The target is the YfcL protein from Gammaproteobacteria.

Target sequence: MTTFAERADQLSDQLRELEHQAEDGDQLFFCAYLLGLLGLHSAVEGEGADAFDAHFLGALNETMADENMTESDQAAILALWQQVV

Starting antibody Fv, numbered sequentially along each chain: VH: EVQLVESGGGLVQPGGSLRLSCAASGFTVSKHSMNWVRQAPGKGLEWVGEILSEVIGGTTHYAESVKGRFTISRDDSKNSLYLQMNSLKTEDTAVYYCARDPQTLEDDDNPGPGLDPWGQGTTVTVSS VL: DIVMTQTPLSLSVTPGQPASISCKSSQSMNPFFQRRSRNWVLQKPGQSPQRLIYELSNRASGVPDRFSGSGSGTDFTLKISRVEAEDVGVYYCMQAGTPRTFGQGTKLEIK

In silico complex, binder last:
């Protein structure tokens, strides 16, 4: 029974590992972007890793749409997310 | 040595169709977002549409002014990009450029997002 | 769609003098993504467009260091420290989101 907070911590730990391995500033920023958003959504009550991942992906897509980022940046962030789920 | 060459432009009556080609050399077309941009006589640049790299799904997006009439595709075996233009209007008269977005997910070859290089352009004239 | 508004639309400059072109976008966004999105494109007479500046302030390959880009928020600027005859043409600002949009262009001429 993984809580949302526990799932967010698991994903954050994996992202911090990728952040340590990052060779350029773009990957460092994309990791920090996801880490910040995970922190914001970790306070939401709930249980189940799959339920958290679906909730977070919806929030991530909504947030990225508001940024009007390039398609390549959006795809890079989503690819990074897929590496840790 | 990275190069784009457009062809297929010409004179077409309103309501007609035309297919433009863009041959790429020095890089692999399917690894990049590829774009069409047009320039009406004496006017500025207007983005027409894109086809995304194969790695991120190869989906297409279009400017509202051409949506439903124009279709972008690519042929990986010929390393080429295409623009199929249907139901042409006089306001579609322009020089059409193909252009590469140099950013890829697979390489971190600077530079960042944008359009580089551009082809030399091919002229489409829609007139009665 | 993000609207890009350039000023001035026409510029006549004595060789050796500076020039400055402004671009304003209709929306602000995260400074990181905004910076990555901002490009300047030059179209010399009779030629196709060529990338001049990317990621707000980086010069494309072969672009002289007299060209510089800067900006913050919705405003960004291309500066030419000393205009030369080869700099004539039309300058466009561009944002690289979807749909990509261009400013109206600024025609640079030599007096």
């Amino acid at each position: 029974m993984t809580t949302f907070a526990e799932r967010a911590d698991q994903l954050s730990d994996q992202l911090r590992e990728l952040e340590h391995q990052a060779e350029d500033g773009d990957q460092l920023f994309f990791c920090a972007y996801l880490l910040g958003l995970l922190g914001l959504h970790s306070a939401v009550e709930g249980e189940g890793a799959d339920a958290f991942d679906a909730h977070f992906l919806g929030a991530l897509n909504e947030t990225m749409a508001d940024e009007n980022m390039t398609e390549s940046d959006q795809a890079a962030i989503l690819a990074l997310w897929q590496q840790v789920v | 040595e990275v190069q784009l060459v457009e062809s297929g432009g010409g004179l077409v009556q309103p309501g007609g169709s035309l297919r433009l080609s863009c041959a790429a050399s020095g890089f692999t077309v399917s690894k990049h977002s590829m774009n069409w941009v047009r320039q009406a006589p004496g006017k500025g640049l207007e983005w027409v549409g894109e086809i995304l790299s194969e790695v991120i799904g190869g989906t297409t997006h279009y400017a509202e002014s051409v949506k439903g009439r124009f279709t972008i595709s690519r042929d990986d075996s010929k390393n080429s990009l295409y623009l199929q233009m249907n139901s042409l209007k006089t306001e579609d008269t322009a020089v059409y450029y193909c252009a590469r977005d140099p950013q890829t997910l697979e390489d971190d070859d600077n530079p960042g997002p944008g359009l580089d290089p551009w082809g030399q352009g091919t002229t489409v004239t829609v007139s009665s | 769609d993000i609207v890009m508004t350039q000023t001035p639309l026409s510029l006549s400059v004595t060789p050796g003098q500076p020039a400055s072109i402004s671009c304003k976008s209709s929306q602000s966004m995260n400074p990181f993504f905004q910076r990555r999105s901002r490009n300047w494109v030059l179209q010399k007479p009779g030629q196709s467009p060529q990338r001049l500046i990317y990621e707000l302030s980086n010069r494309a390959s072969g672009v002289p260091d007299r060209f510089s880009g800067s900006g913050s928020g919705t405003d960004f600027t291309l500066k030419i420290s000393r205009v030369e005859a080869e700099d004539v043409g039309v300058y466009y600002c561009m944002q690289a989101g979807t749909p990509r949009t261009f400013g109206q262009g600024t025609k640079l001429e030599i007096k």

All structures and binding effects described here come from computation, and none has been measured.

Q: What does leucine in place of heavy-chain Val55, in CDR-H2, do?

A: Predicted binding is about the same. Neither side chain keeps a steady hold on the target, so the extra carbon probably has nothing to act on. The starting design remains the incumbent, the best so far, on which each mutant is built and against which it is compared.

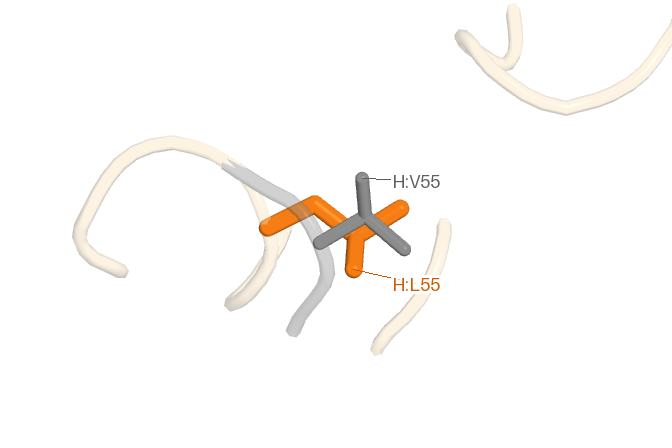
Leucine replaces heavy-chain Val55, with the old side chain gray and the new one orange; target residues, blue in close-ups, are too distant to appear here. Here and below, any dashes link polar atoms that lie close in one sampled model; the text goes by what most predictions agree on, which may be fewer bonds.

Q: How does tyrosine in place of light-chain Phe32, in CDR-L1, fare?

A: The modelled interaction gets weaker. Phenylalanine rests against target Phe29 and Phe30. Tyrosine keeps the Phe29 contact and hydrogen-bonds to target Asp26, but leaves Phe30. A polar hydroxyl may be a poor fit beside this aromatic patch, even with a bonding partner.

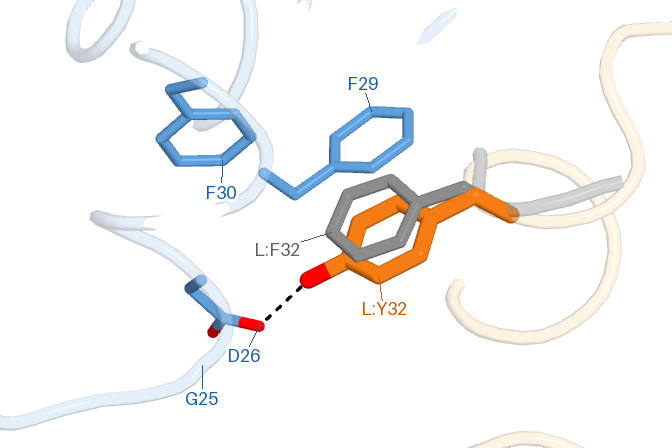
Tyrosine replaces light-chain Phe32 near target Asp26, Phe29 and Phe30.

Q: What about leucine in place of heavy-chain Ile56, in CDR-H2?

A: The calculation shows no clear preference, and isoleucine stays. Both isomers lie against target Ala75, whose small methyl group seems indifferent to where its partner branches.

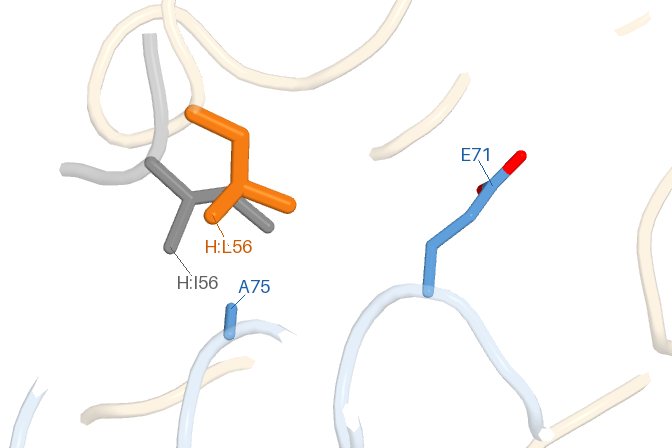
Leucine replaces heavy-chain Ile56 near target Glu71 and Ala75.

Q: What follows from proline in place of light-chain Gly97, in CDR-L3?

A: This mutant is less likely to bind, by the model. Glycine just grazes the target loop at Asn68, Met69 and Thr70. Proline's ring might crowd that loop or strain the antibody backbone, but the mutant cannot be placed reliably enough to tell.

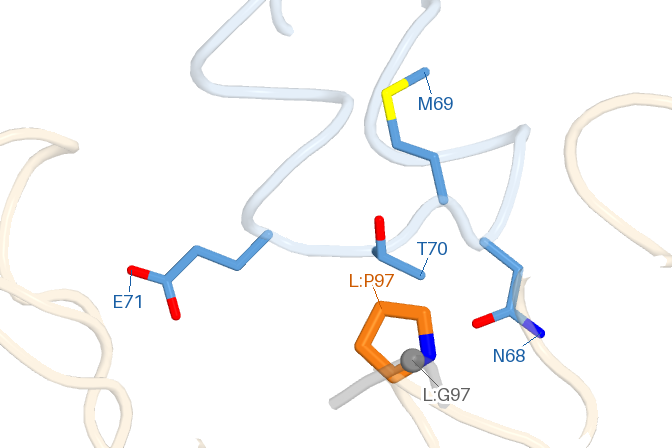
Proline replaces light-chain Gly97 beside target Asn68, Met69, Thr70 and Glu71.

Q: Suppose the heavy chain takes leucine in place of Ile56 and, in CDR-H3, isoleucine in place of Pro102?

A: Predicted binding is stronger, and both replacements enter the incumbent. Position 56 still meets target Ala75, while position 102 has no lasting target contact before or after, so the contacts leave the gain unexplained. Since Leu56 alone made little difference, Ile102 probably matters, by itself or in combination, perhaps through the shape of its loop.

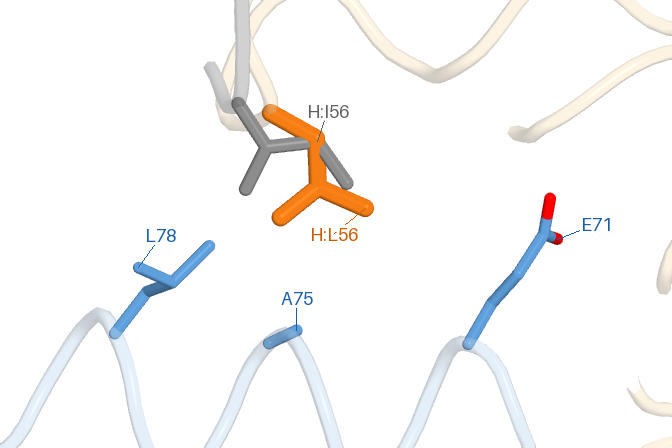
Leucine replaces heavy-chain Ile56 near target Glu71, Ala75 and Leu78, with the old binder laid onto the new pose.

Q: What if the light chain has isoleucine in place of Met29 and leucine in place of Phe33, both in CDR-L1?

A: The pair is disfavored by the calculation. Light-chain position 29 moves from target Asn68 to Glu67. The Phe33 ring spans target Phe29, Tyr33, Glu67, Met69, Asp73 and Ile77, whereas leucine reaches only Phe29 and Met69. Light-chain Phe32 also loses target Phe30. Reduced packing is a plausible cause, though this mutant cannot divide the blame between its replacements.

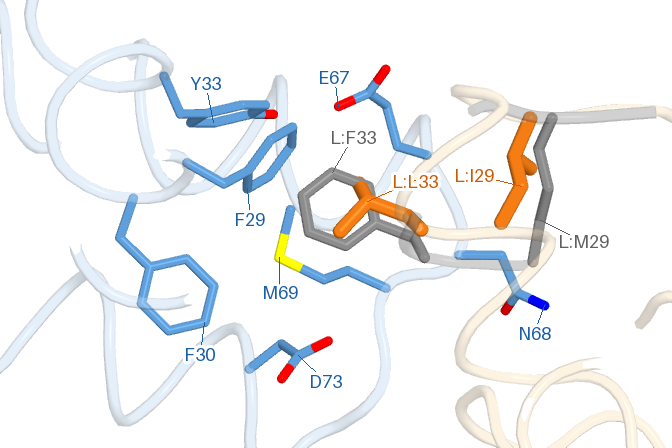
Isoleucine and leucine replace light-chain Met29 and Phe33 near target Phe29, Tyr33, Glu67, Asn68 and Met69.

Q: On this incumbent, what does tyrosine in place of light-chain Phe32 do?

A: It is again predicted to destabilize the complex. This time the ring keeps target Asp26, Phe29 and Phe30 while adding the hydrogen bond to Asp26. However, light-chain Phe33 loses target Ile77, and light-chain Arg36 no longer packs against target Asp73. In both tyrosine mutants, accommodating the hydroxyl appears to cost packing nearby.

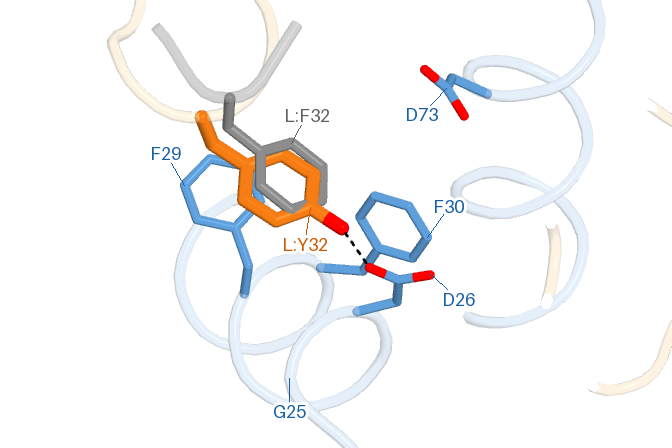
Tyrosine replaces light-chain Phe32 among target Asp26, Phe29, Phe30 and Asp73.

Q: How does phenylalanine in place of light-chain Met29 compare?

A: The modelled interaction gets stronger, and this mutant becomes the incumbent. Methionine touches target Asn68, while the ring covers Glu67 as well. Light-chain Ser37 gains a hydrogen bond to the backbone of target Asn68, and light-chain Arg38 also bonds to that residue. The broad, rigid side chain may help seat CDR-L1 against the target loop.

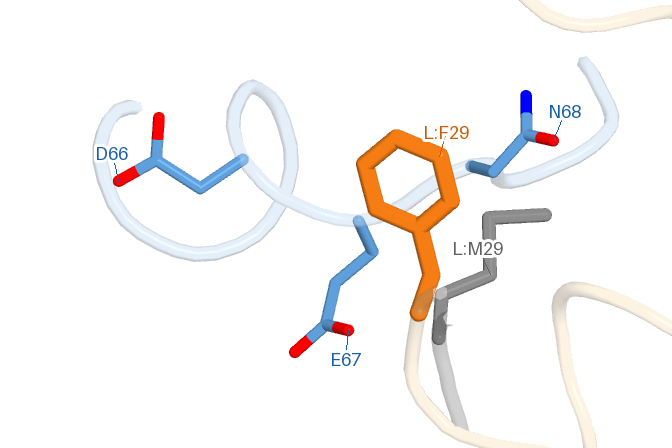
Phenylalanine replaces light-chain Met29 beside target Asp66, Glu67 and Asn68.

Q: And leucine in place of light-chain Phe29?

A: Predicted binding is weaker, so phenylalanine stays. Leucine still touches target Glu67 and Asn68, but the bond from light-chain Ser37 to the Asn68 backbone disappears. Hydrophobic contact alone seems insufficient, and how this residue positions its neighbors may count for more.

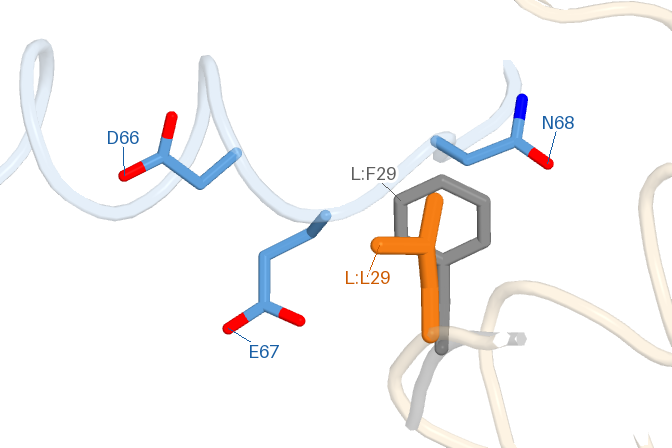
Leucine replaces light-chain Phe29 beside target Asp66, Glu67 and Asn68.

Q: What comes of isoleucine in place of Leu52 with aspartate in place of Leu56, both in heavy-chain CDR-H2?

A: The model finds little difference, and neither is kept. Position 52 now only brushes target Glu71. Position 56 keeps target Ala75 but gives up Glu71 and Gln74. Heavy-chain Ser33 loses its hydrogen bond to Glu71, while heavy-chain Asp101 is no longer close to that like charge. Reduced repulsion may offset the lost contacts.

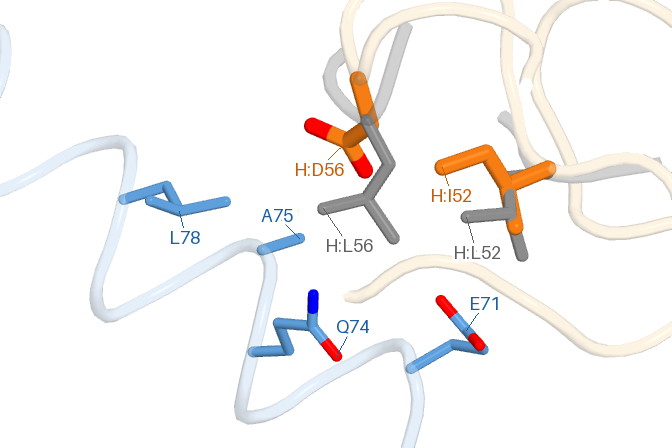
Isoleucine and aspartate replace heavy-chain Leu52 and Leu56 near target Glu71, Gln74 and Ala75.

Q: What happens with aspartate in place of heavy-chain Thr104, in CDR-H3, and isoleucine in place of light-chain Arg36, in CDR-L1?

A: The mutant is far less likely to bind, by the model, and has no dependable pose. In the incumbent, Thr104 hydrogen-bonds to target Ser72, and Arg36 forms salt bridges with target Asp26 and Asp73. Removing a positive charge while adding a negative one probably suits this acidic surface badly, although the separate effects are unresolved.

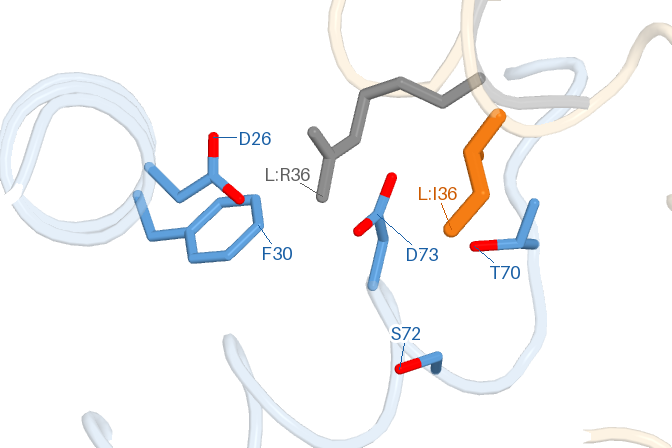
Isoleucine replaces light-chain Arg36 near target Asp26, Phe30 and Asp73, with the mutant laid onto the earlier design's pose.

Q: What does leucine in place of light-chain Phe33 do by itself?

A: The modelled interaction gets much weaker. The ring's wide contact, including target Phe29, Tyr33, Met69 and Ile77, shrinks to a glancing touch on Asp73. The antibody shifts, and heavy-chain Leu105 loses target Ala75. This suggests that the large aromatic side chain anchors the pose in a way leucine cannot.

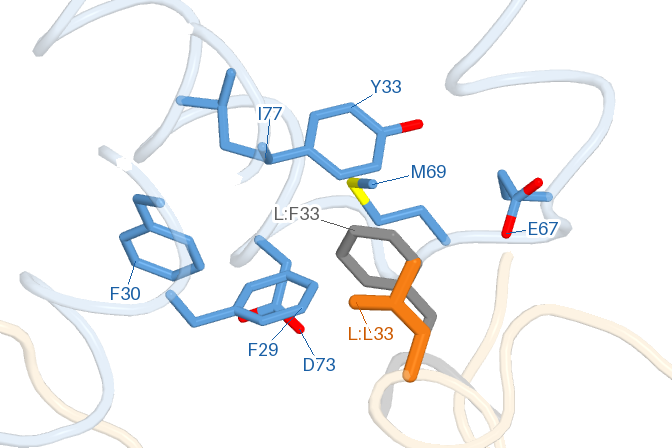
Leucine replaces light-chain Phe33 among target Phe29, Tyr33, Met69, Asp73 and Ile77.

Q: How about glycine in place of heavy-chain Leu56 together with aspartate in place of light-chain Phe29?

A: The calculation strongly disfavors this combination. Glycine gives up the packing against target Glu71, Gln74 and Ala75. Aspartate still touches target Asn68 but puts a negative charge beside Glu67, and light-chain Ser37, Arg38 and Gln95 all lose their hydrogen bonds to Asn68. Repulsion, lost bonds and lost packing could each contribute.

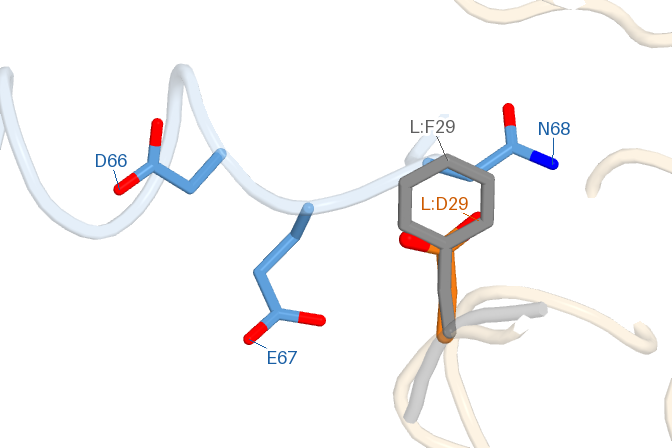
Aspartate replaces light-chain Phe29 beside target Asp66, Glu67 and Asn68.

Q: What is the effect of lysine in place of light-chain Arg100, in CDR-L3?

A: It is predicted to stabilize the complex and joins the incumbent. Both residues form a salt bridge with target Glu71. Hydrogen bonds are lost from heavy-chain Ser33 to Glu71 and from light-chain Ser37 to the target's Asn68 backbone, so the contacts do not account for the gain. Lysine's smaller charged group may simply fit better.

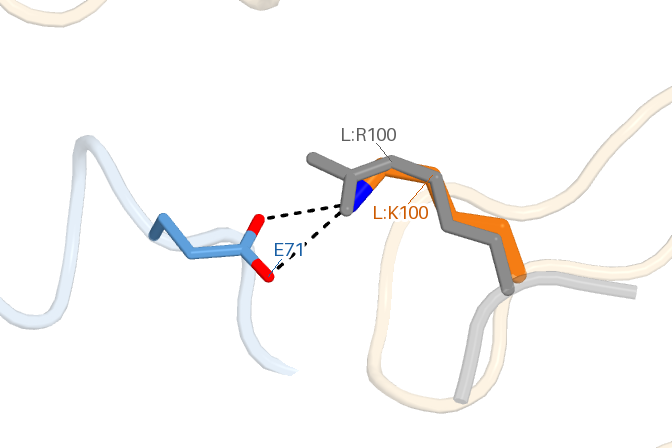
Lysine replaces light-chain Arg100 next to target Glu71.

Q: What about lysine in place of light-chain Arg36?

A: Predicted binding holds roughly level, and arginine stays. Lysine preserves the salt bridges to target Asp26 and Asp73 and the packing against Asp73. A positive charge on a long side chain appears to be what counts here.

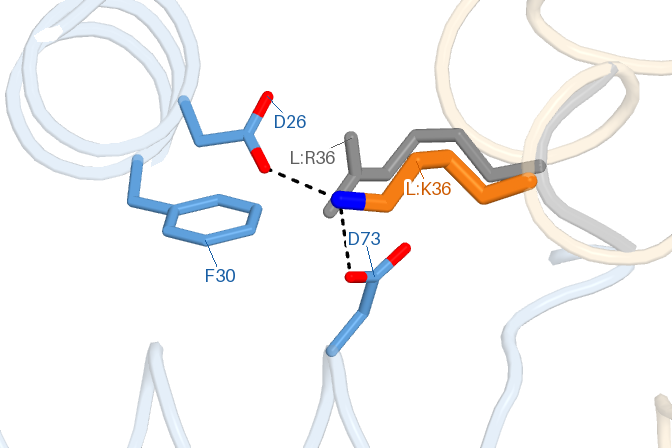
Lysine replaces light-chain Arg36 near target Asp26, Phe30 and Asp73.

Q: Suppose light-chain CDR-L1 carries glycine in place of Phe29 and asparagine in place of Ser37?

A: The mutant is about as likely to bind, by the model, and the incumbent stands. Glycine loses the packing against target Glu67 and Asn68, and light-chain Arg38 loses its bond to Asn68. Where serine bonded to Asn68, asparagine bonds to that residue's backbone, and light-chain Thr98 adds a backbone hydrogen bond with it too. These bonds may compensate for the missing ring.

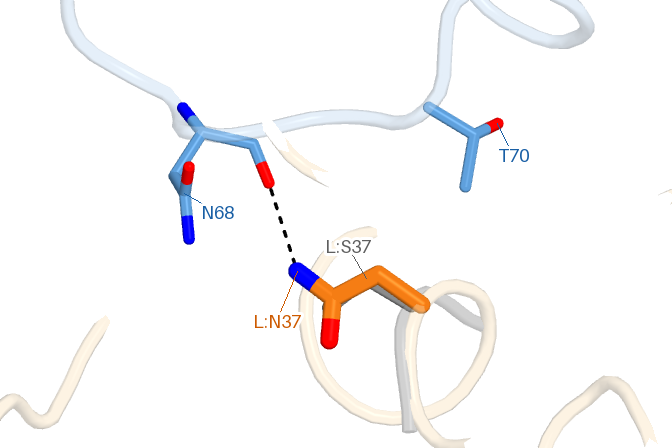
Asparagine replaces light-chain Ser37 near target Asn68 and Thr70.

Q: How does glycine in place of light-chain Arg36 fare?

A: Predicted binding is far weaker, and the model settles on no trustworthy pose. Glycine has no side chain to bridge target Asp26 and Asp73. Given that lysine is tolerated, lost charge is the likely cause, though a looser backbone could add to it.

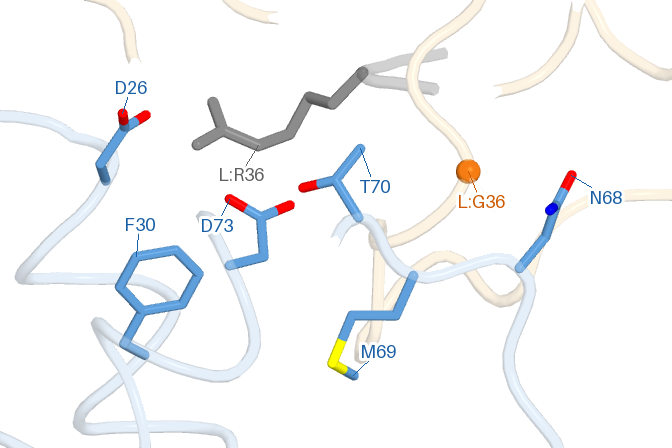
Glycine replaces light-chain Arg36 near target Asp26, Phe30 and Asp73, with the mutant laid onto the earlier design's pose.

Q: What does methionine in place of heavy-chain Leu56 do?

A: The modelled interaction is essentially unchanged, so leucine stays. Methionine keeps target Glu71 and Ala75 and trades Gln74 for Leu78, apparently an even exchange along this helix.

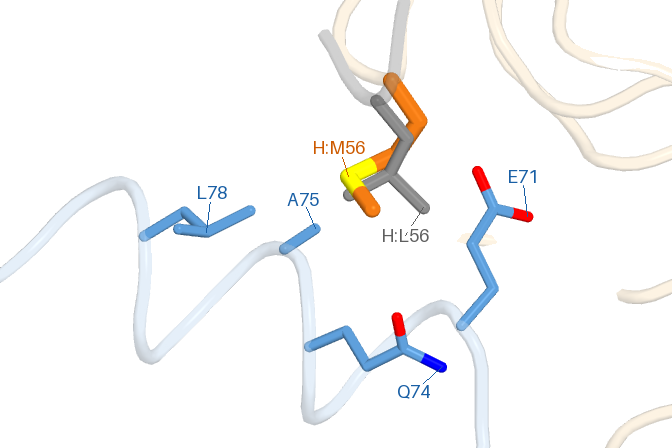
Methionine replaces heavy-chain Leu56 near target Glu71, Gln74, Ala75 and Leu78.

The best design in this ranked series has leucine in place of Ile56 and isoleucine in place of Pro102 in the heavy chain, with phenylalanine in place of Met29 and lysine in place of Arg100 in the light chain. Its predicted binding is far stronger than the starting design's, and its interface is modelled with confidence.

Final sequence: VH: EVQLVESGGGLVQPGGSLRLSCAASGFTVSKHSMNWVRQAPGKGLEWVGEILSEVLGGTTHYAESVKGRFTISRDDSKNSLYLQMNSLKTEDTAVYYCARDIQTLEDDDNPGPGLDPWGQGTTVTVSS VL: DIVMTQTPLSLSVTPGQPASISCKSSQSFNPFFQRRSRNWVLQKPGQSPQRLIYELSNRASGVPDRFSGSGSGTDFTLKISRVEAEDVGVYYCMQAGTPKTFGQGTKLEIK

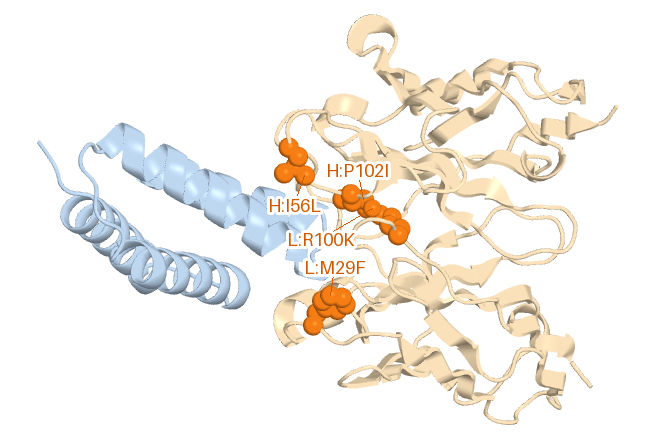
The whole final complex shows the target in pale blue and the binder in pale orange, with side chains that differ from the start as orange spheres.

Against YfcL, the predictions favor a light chain that combines aromatic packing with positive charge. They prefer phenylalanine at light-chain position 33, against target Phe29, Tyr33, Met69 and Ile77, and at position 32, against target Phe29 and Phe30. Light-chain position 36 calls for arginine or lysine to bridge target Asp26 and Asp73, and position 100 does better with lysine opposite target Glu71. Around target Asn68, the model favors hydrogen bonds supported by light-chain Phe29, although glycine there paired with light-chain Asn37 does about as well. In the heavy chain, position 56 accepts several hydrophobic side chains, and Ile102 is favored alongside Leu56 for reasons the contacts do not reveal.

The calculations argue against a hydroxyl on light-chain Phe32, leucine at light-chain position 29 or 33, proline at light-chain position 97, and loss of the charge at light-chain position 36. An acidic side chain beside target Glu67 also looks risky, though that evidence comes only from a paired replacement.